# Side-chain swaps in a minibinder for an archaeal DUF835 protein

The target is a DUF835 domain-containing protein from Archaea.

Target sequence: MKLTQGKFYLFEERVPLRTHQVLRKELDKGRKTLYISKNPPRLLRTQLDFDETRLSTMWLSARPSPECIPPMNLNIFEKNIMDFLEENHDGIVVLNGLDVLEMWNGFRPVLDVLARTQERVNSNGSNLLISLDPHNHYPEKLVKLEDISDEVISSYA

Starting binder: DRRRRREAERLLRRERARMRAKYQRYIRRRARIRDEEEREELDDKFEIMEQAMQDLLRYIRHRLFRQ

All structures and outcomes here are computed predictions, and none has been tested experimentally.

## The target helix around Trp104

Round 1. Is Q54K likely to make the binder stickier toward the target?

Result: No, it is predicted to be less sticky, and the starting binder remains the best design so far. Gln54, in the binder's second helix, lies against target Trp104 and hydrogen-bonds to it. Lysine keeps the contact but loses the bond, which suggests that a neutral amide suits this spot better than a charged amine.

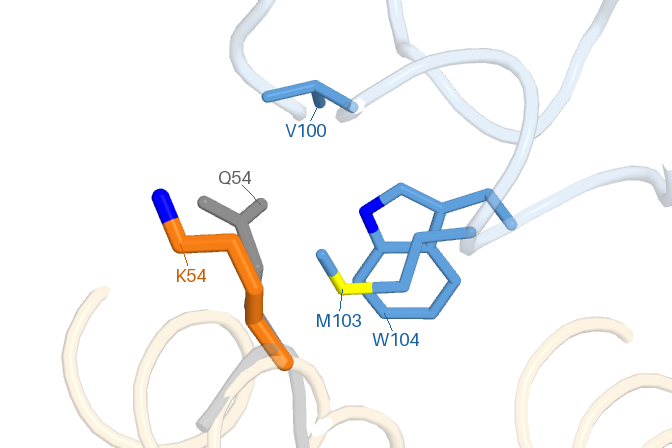
Q54K beside target Val100, Met103 and Trp104, with the old side chain gray, the new one orange and target residues blue. Here and below, any dashes link polar atoms that lie close in one sampled model; the discussion ignores those that don't recur across predictions.

Round 2. Does R16Y+D43N+R61Y compromise recognition of the target?

Result: Yes, predicted recognition suffers badly, so the swaps are dropped. Binder Arg16, in the first helix, hydrogen-bonds to the backbone of target Glu102 and Met103. Binder Arg61 forms a salt bridge with target Glu102, while Asp43 only grazes the target. The variant has no reliable bound position. Losing the arginines' polar contacts may matter, but the swaps cannot be judged separately.

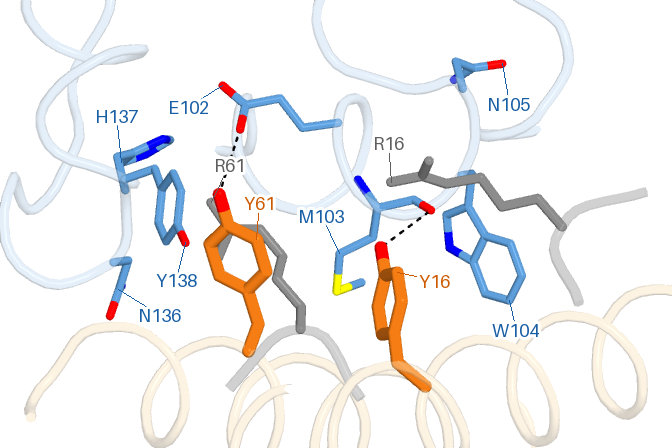
R61Y and R16Y near target Glu102, Met103, Trp104 and Asn136.

Round 3. Does M53K+R58V reduce how well the binder holds onto the target?

Result: Yes, the predicted hold is greatly reduced, and neither swap is kept. In the binder's second helix, Met53 rests against target Trp104 and Arg58 against target Met103. The variant cannot be placed with confidence. Lysine puts a charge by a hydrophobic patch, and valine is short and poorly suited to helices, so either could be responsible.

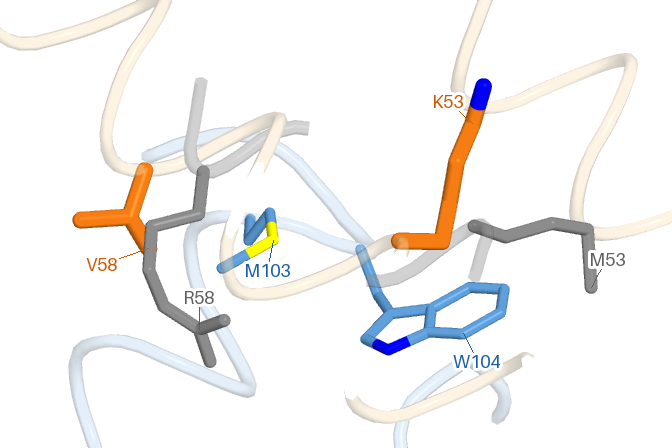
R58V and M53K beside target Met103 and Trp104.

## The target loops around Ala62 and Met72

Round 4. Does the R20Y+Y23W+R61L variant lose affinity for the target?

Result: Yes, predicted affinity falls, and the variant is set aside. Binder Arg20 hydrogen-bonds to target Asn105 and the Trp104 backbone, whereas tyrosine simply leans on target Met72. Tryptophan at binder position 23 gains a bond to the target's Ala62 backbone but gives up Pro70, and Leu61 finds no lasting contact. Binder Met53 and Gln54 also lose their contact and hydrogen bond, respectively, with Trp104. The loosening around that tryptophan may explain the result.

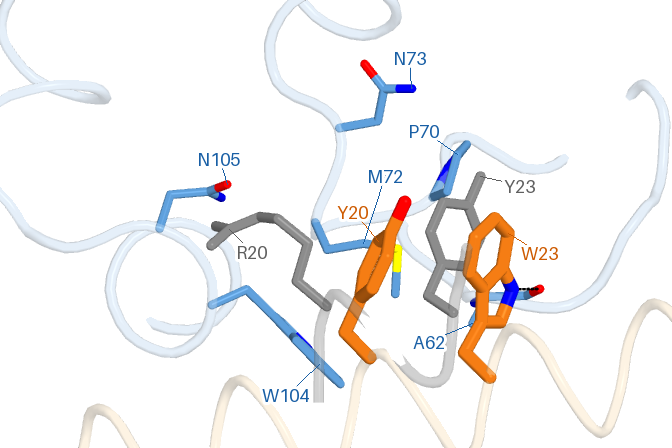
Y23W and R20Y with target Ala62, Pro70, Met72, Trp104 and Asn105.

Round 5. Does F46P leave the target bound more firmly than the best design so far does?

Result: No, far less firmly in the prediction, so Phe46 stays. This binder residue sits against target Ala62, and with proline no dependable complex emerges. Proline removes the aromatic ring and lacks the backbone NH that a helix needs, so it probably distorts the binder's second helix as well.

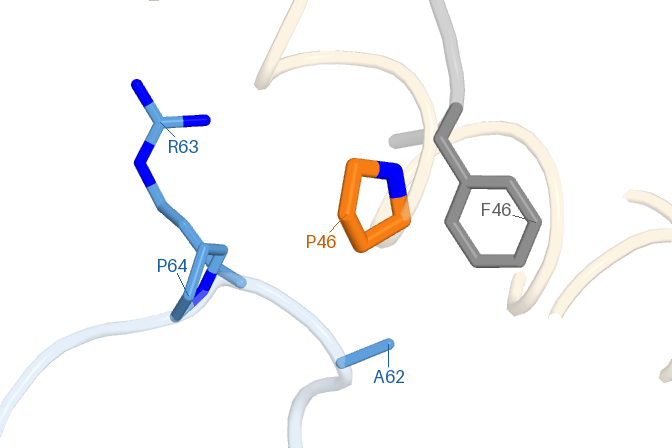
F46P, with the variant laid onto the earlier design's pose, near target Ala62, Arg63 and Pro64.

Round 6. Is D44E+M53S a gain, a loss or neutral for binding?

Result: A predicted loss, and the starting binder stands. Binder Asp44 forms a salt bridge with target Arg63, which the longer glutamate fails to keep despite its identical charge. Serine at binder position 53 hardly reaches target Trp104, and binder Arg20 loses its bond to target Asn105. Either swap could account for the decline.

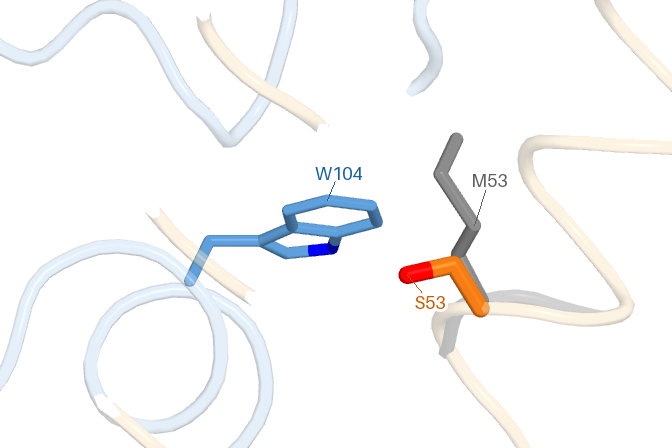
M53S beside target Trp104.

Round 7. Is Y23Q+R30F likely to make the binder stickier?

Result: No, it is predicted to be much less sticky, and both swaps are discarded. In the binder's first helix, Tyr23 spans target Ala62, Pro70 and Met72, while Arg30 lies along target Pro64. The variant's placement is uncertain. Glutamine would cover those nonpolar residues poorly compared with a ring, though its effect is not isolated here.

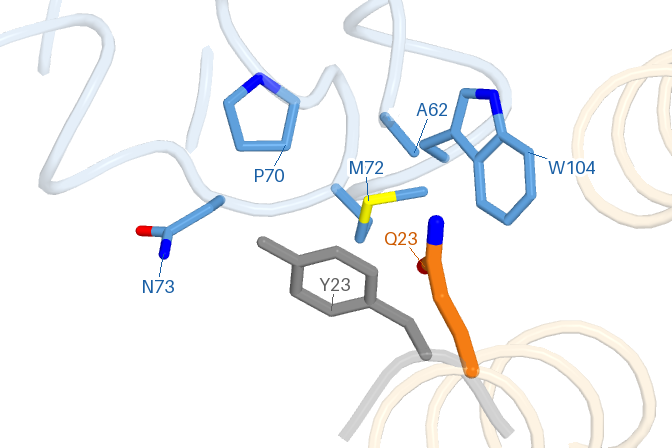
Y23Q, with the variant laid onto the earlier design's pose, near target Ala62, Pro70 and Met72.

Round 8. Does E50F compromise recognition of the target?

Result: No, predicted recognition improves, and this becomes the best design so far. Glu50, in the binder's second helix, touches target Ser61 and Ala62 and hydrogen-bonds to the Ala62 backbone. Phenylalanine keeps contact with Ala62 and reaches target Pro71, Met72 and Trp104. Filling this hydrophobic hollow apparently outweighs losing both the hydrogen bond and binder Glu47's salt bridge to target Arg63.

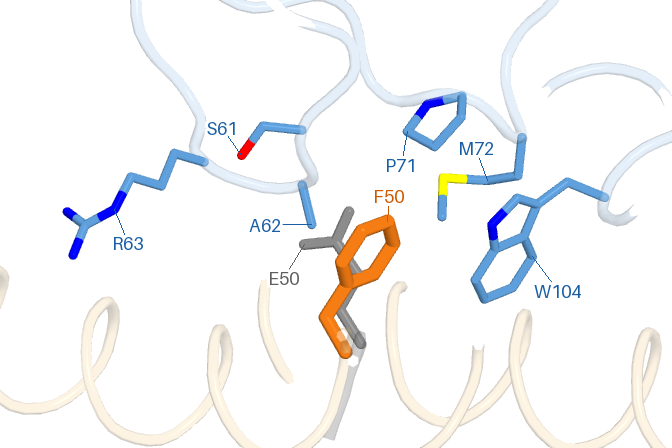
E50F among target Ser61, Ala62, Pro71, Met72 and Trp104.

Round 9. Does M19Y weaken the binder's hold on the target?

Result: Yes, the predicted hold is reduced, so Met19 stays in the first helix. Tyrosine keeps methionine's contact with target Trp104 and adds target Met72. However, binder Tyr23 slips off target Ala62, binder Gln54 sits less closely against Trp104, and binder Asp43 loses a salt bridge with target Arg63. The rigid ring may crowd a site that flexible methionine fits.

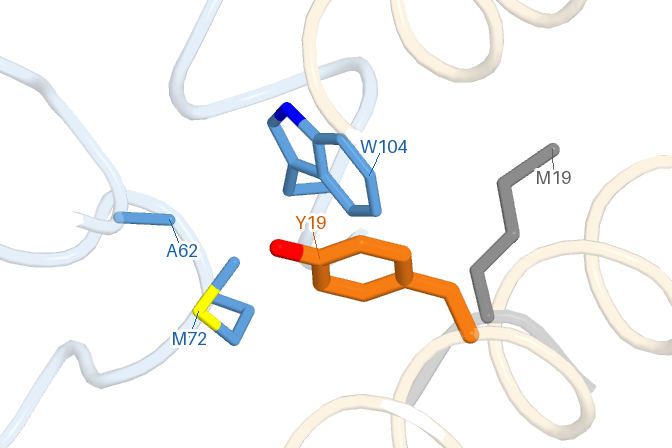
M19Y near target Ala62, Met72 and Trp104.

## The flanks at target Arg63 and Tyr138

Round 10. Does the R5Q+D44H+F46I variant lose affinity for the target?

Result: Yes, it is expected to lose affinity and is not kept. Binder position 5 gives up a faint contact with target Tyr138, while Ile46 still meets target Ala62. Binder His44 and Asp43 make no salt bridge to target Arg63, though Glu47 regains one. Binder Tyr26 also leaves target Pro64. Weaker charge pairing may contribute, but the contacts shift both ways and identify no single cause.

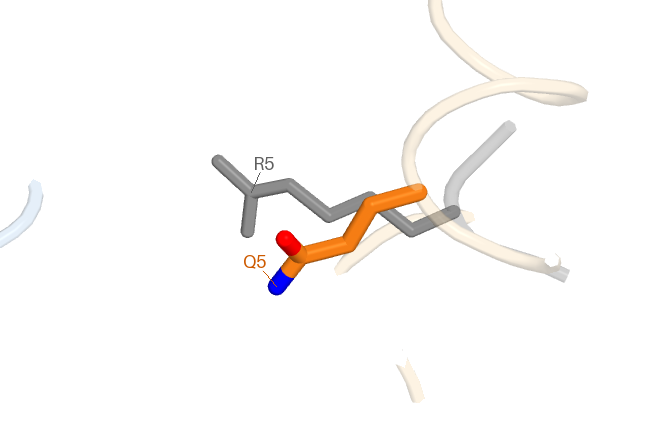
R5Q, with the old binder laid onto the new pose and no target residue close enough to draw.

Round 11. Does R5K+F50M+R61H leave the target bound more firmly than the best design so far does?

Result: No, less firmly according to the prediction, and the swaps are dropped. Binder Lys5 gains a hydrogen bond to target Tyr138, but Met50 retains only Trp104 from the hollow that phenylalanine fills. Binder His61 loses arginine's salt bridge to target Glu102 and only brushes the surface. The poorly filled hollow is a plausible cause, though other changes accompany it.

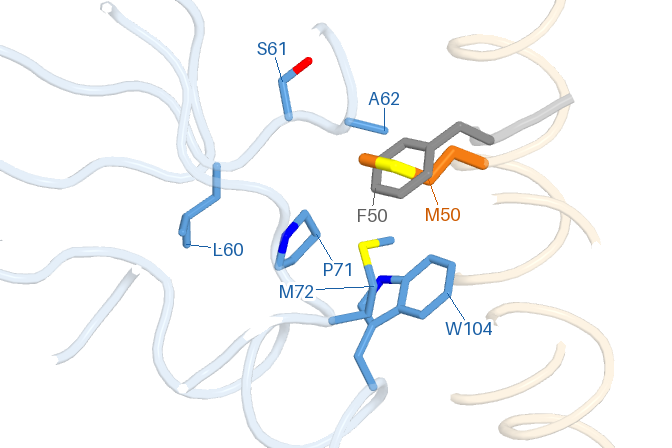
F50M among target Ala62, Pro71, Met72 and Trp104.

Round 12. Is R61L a gain, a loss or neutral for binding?

Result: A predicted gain, and it joins E50F in the best design so far. Leucine, late in the binder's second helix, keeps arginine's contact with target Met103 but gives up the Glu102 salt bridge and a bond to the Asn136 backbone. A compact hydrophobic side chain may suit Met103 better. Leucine finds no such contact in round 4, so its benefit seems to depend on the surrounding residues.

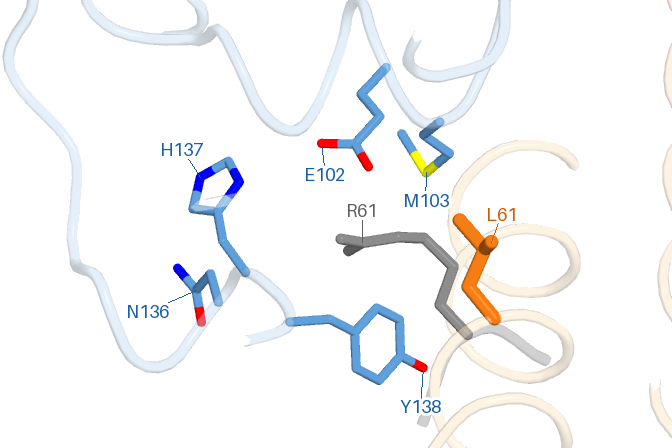
R61L near target Glu102, Met103 and Asn136.

## From target Met103 to the edges at Pro64 and Lys141

Round 13. Is L57I+R58Y+R66F likely to make the binder stickier?

Result: No, predicted binding is much weaker, and none is carried forward. Binder Ile57 meets target Met103 and Trp104 as leucine does. Binder Tyr58 settles against Met103, and Phe66 against target Asn136, His137 and Tyr138, where the arginines make only glancing contact. Binder Met53 loses Trp104, perhaps because the helix shifts, but the contacts do not explain so large a drop.

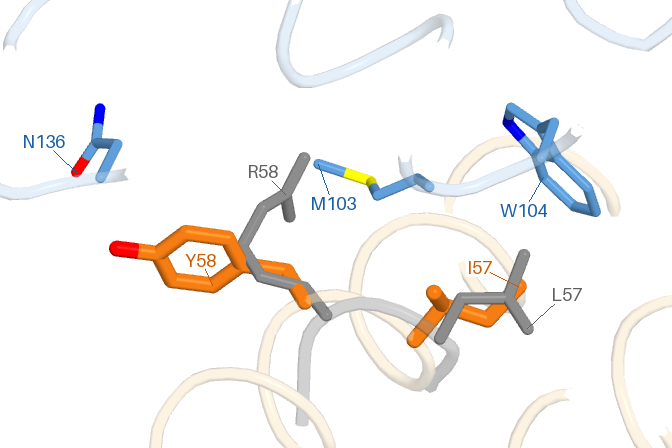
L57I and R58Y near target Met103, Trp104 and Asn136.

Round 14. Does A8I+R30Y+D43A compromise recognition of the target?

Result: No, recognition is predicted to improve, and all three enter the best design so far. Binder position 8 has no stable target contact before or after. Binder Tyr30 takes over arginine's contact with target Pro64, and Ala43 gives up the salt bridge to target Arg63. Aromatic rings pair well with proline and alanine favors helices, but no swap can claim the credit alone.

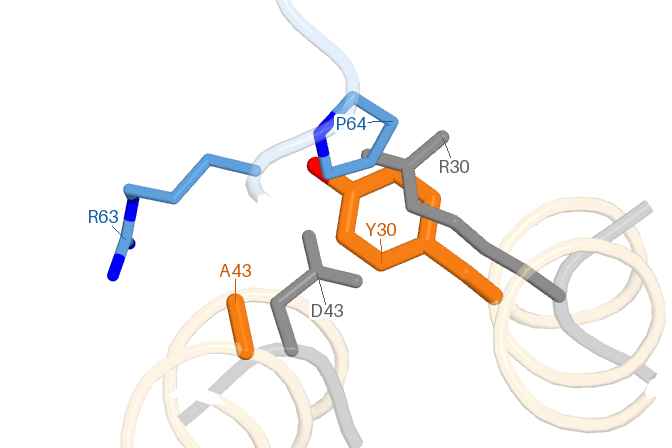
R30Y and D43A beside target Arg63 and Pro64.

Round 15. Does Q54L reduce how well the binder holds onto the target?

Result: Yes, the predicted hold is sharply reduced, so Gln54 stays. Leucine still touches target Trp104 but loses both the hydrogen bond to it and the contact with target Met103. Lysine loses the same bond in round 1, which suggests that this binder position needs a well-placed polar group despite its hydrophobic surroundings.

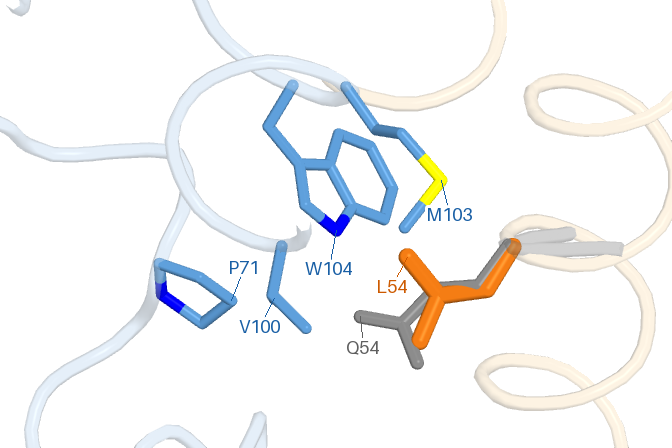
Q54L near target Pro71, Val100, Met103 and Trp104.

Round 16. Does the Y30W+F65E variant lose affinity for the target?

Result: No, it gains predicted affinity and becomes the best design so far. Binder Trp30 offers target Pro64 a broader ring. Near the binder's C-terminus, Glu65 keeps phenylalanine's contact with target Tyr138 and turns a contact with target Lys141 into a salt bridge, although it sits near the like-charged target Glu102. Either the ring or the charge pair could supply the benefit.

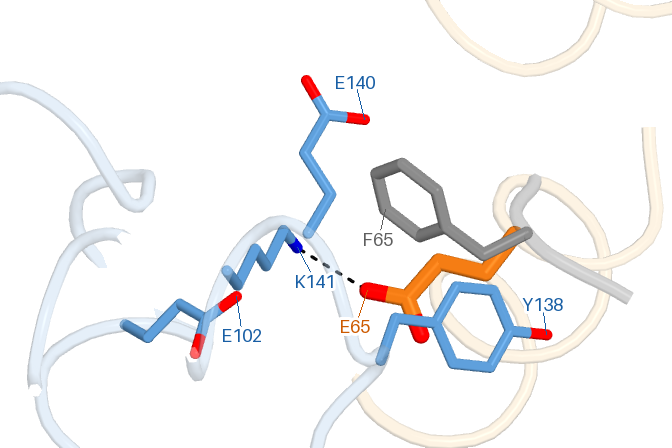
F65E near target Glu102, Tyr138 and Lys141.

Round 17. Does R16F+M19V+Q54Y leave the target bound more firmly than the best design so far does?

Result: No, the prediction is for far looser binding, and the swaps are rejected. Binder Arg16, Met19 and Gln54 all touch target Trp104, and the variant has no trustworthy bound position. Phenylalanine cannot make arginine's bonds to the target backbone, valine is shorter than methionine, and tyrosine replaces glutamine's amide with a bulky ring. Any of these could contribute.

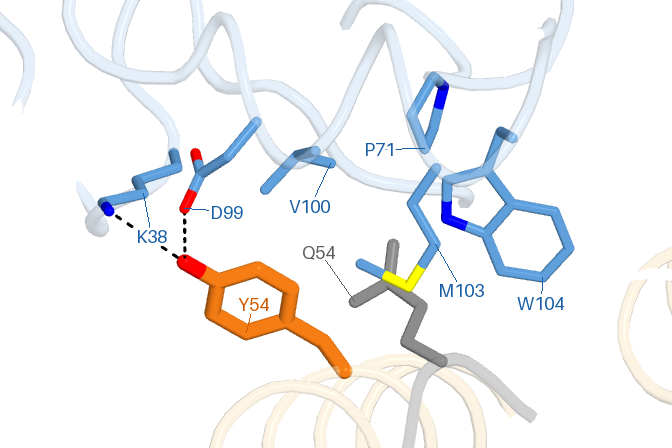
Q54Y near target Val100, Met103 and Trp104.

Round 18. Is L61N a gain, a loss or neutral for binding?

Result: A predicted loss, so Leu61 is retained. Binder leucine rests against target Met103, whereas polar asparagine only skims Met103 and Tyr138. Together with round 12, this suggests that nonpolar contact with the methionine is what helps here.

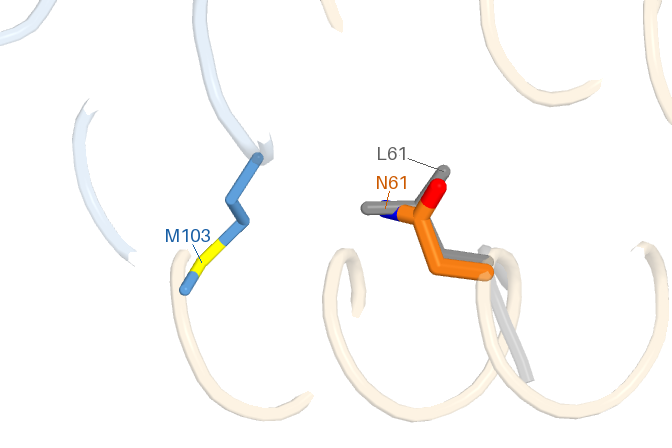
L61N beside target Met103.

Round 19. Is L11E likely to make the binder stickier?

Result: No, predicted binding is about unchanged, and Leu11 is kept. Neither side chain at this position in the binder's first helix makes a lasting target contact, which probably explains why such different chemistry matters so little.

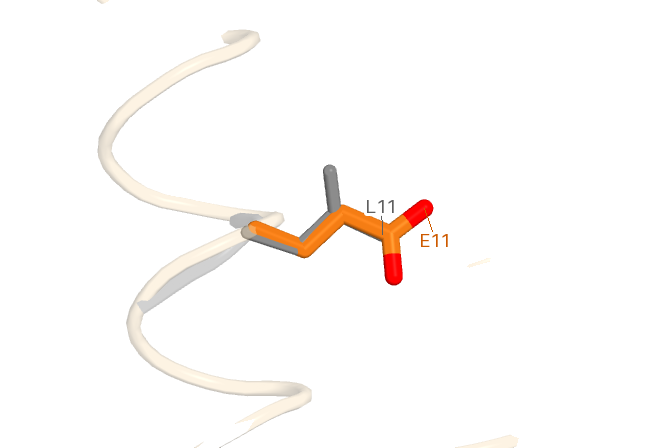
L11E, with no target residue close enough to draw.

## The whole interface

The best design overall comes from round 16 and carries A8I+R30W+D43A+E50F+R61L+F65E. Its interface is modelled with confidence, and it is predicted to bind far better than the starting binder.

Final binder: DRRRRREIERLLRRERARMRAKYQRYIRRWARIRDEEEREELADKFEIMFQAMQDLLRYILHRLERQ

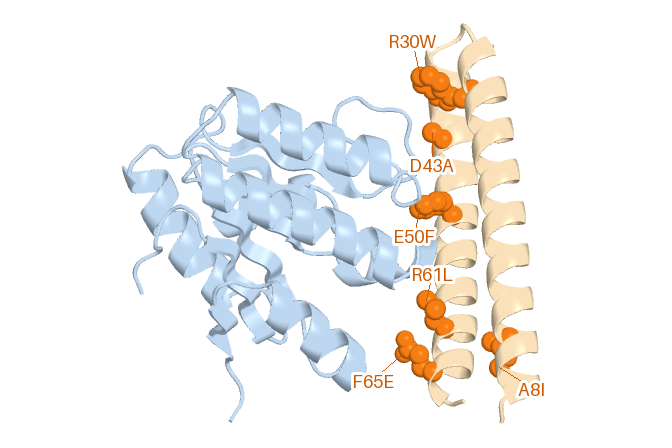
The final complex, with the target pale blue, the binder pale orange and side chains that differ from the start as orange spheres.

The predictions favor a binder that surrounds target Trp104 and Met103 with close-fitting nonpolar side chains: Met19, Met53, Leu57, Leu61 and Phe50, which also fills the hollow by target Ala62, Pro71 and Met72. They favor keeping particular polar groups alongside. Binder Gln54 hydrogen-bonds to Trp104, while binder Arg16 and Arg20 bond to the target backbone from Glu102 to Trp104, with Arg20 also reaching Asn105.

Along the target's loops, the favored design uses aromatic rings: binder Tyr23 and Phe46 at Ala62, and Tyr26 and Trp30 at Pro64. At the edges it uses acids, with binder Glu40 and Asp44 facing target Arg63 and Glu65 facing target Lys141. Support is firmest for Phe50, Gln54 and Leu61, where single swaps show the preference directly.

The predictions argue against proline at binder position 46, tyrosine at 19, lysine or leucine at 54 and asparagine at 61. Less directly, they discourage replacing Arg16, Arg20, Tyr23, Asp44 or Met53. They also give no reason to add bulky rings merely for extra contact, especially when the fit around target Trp104 suffers.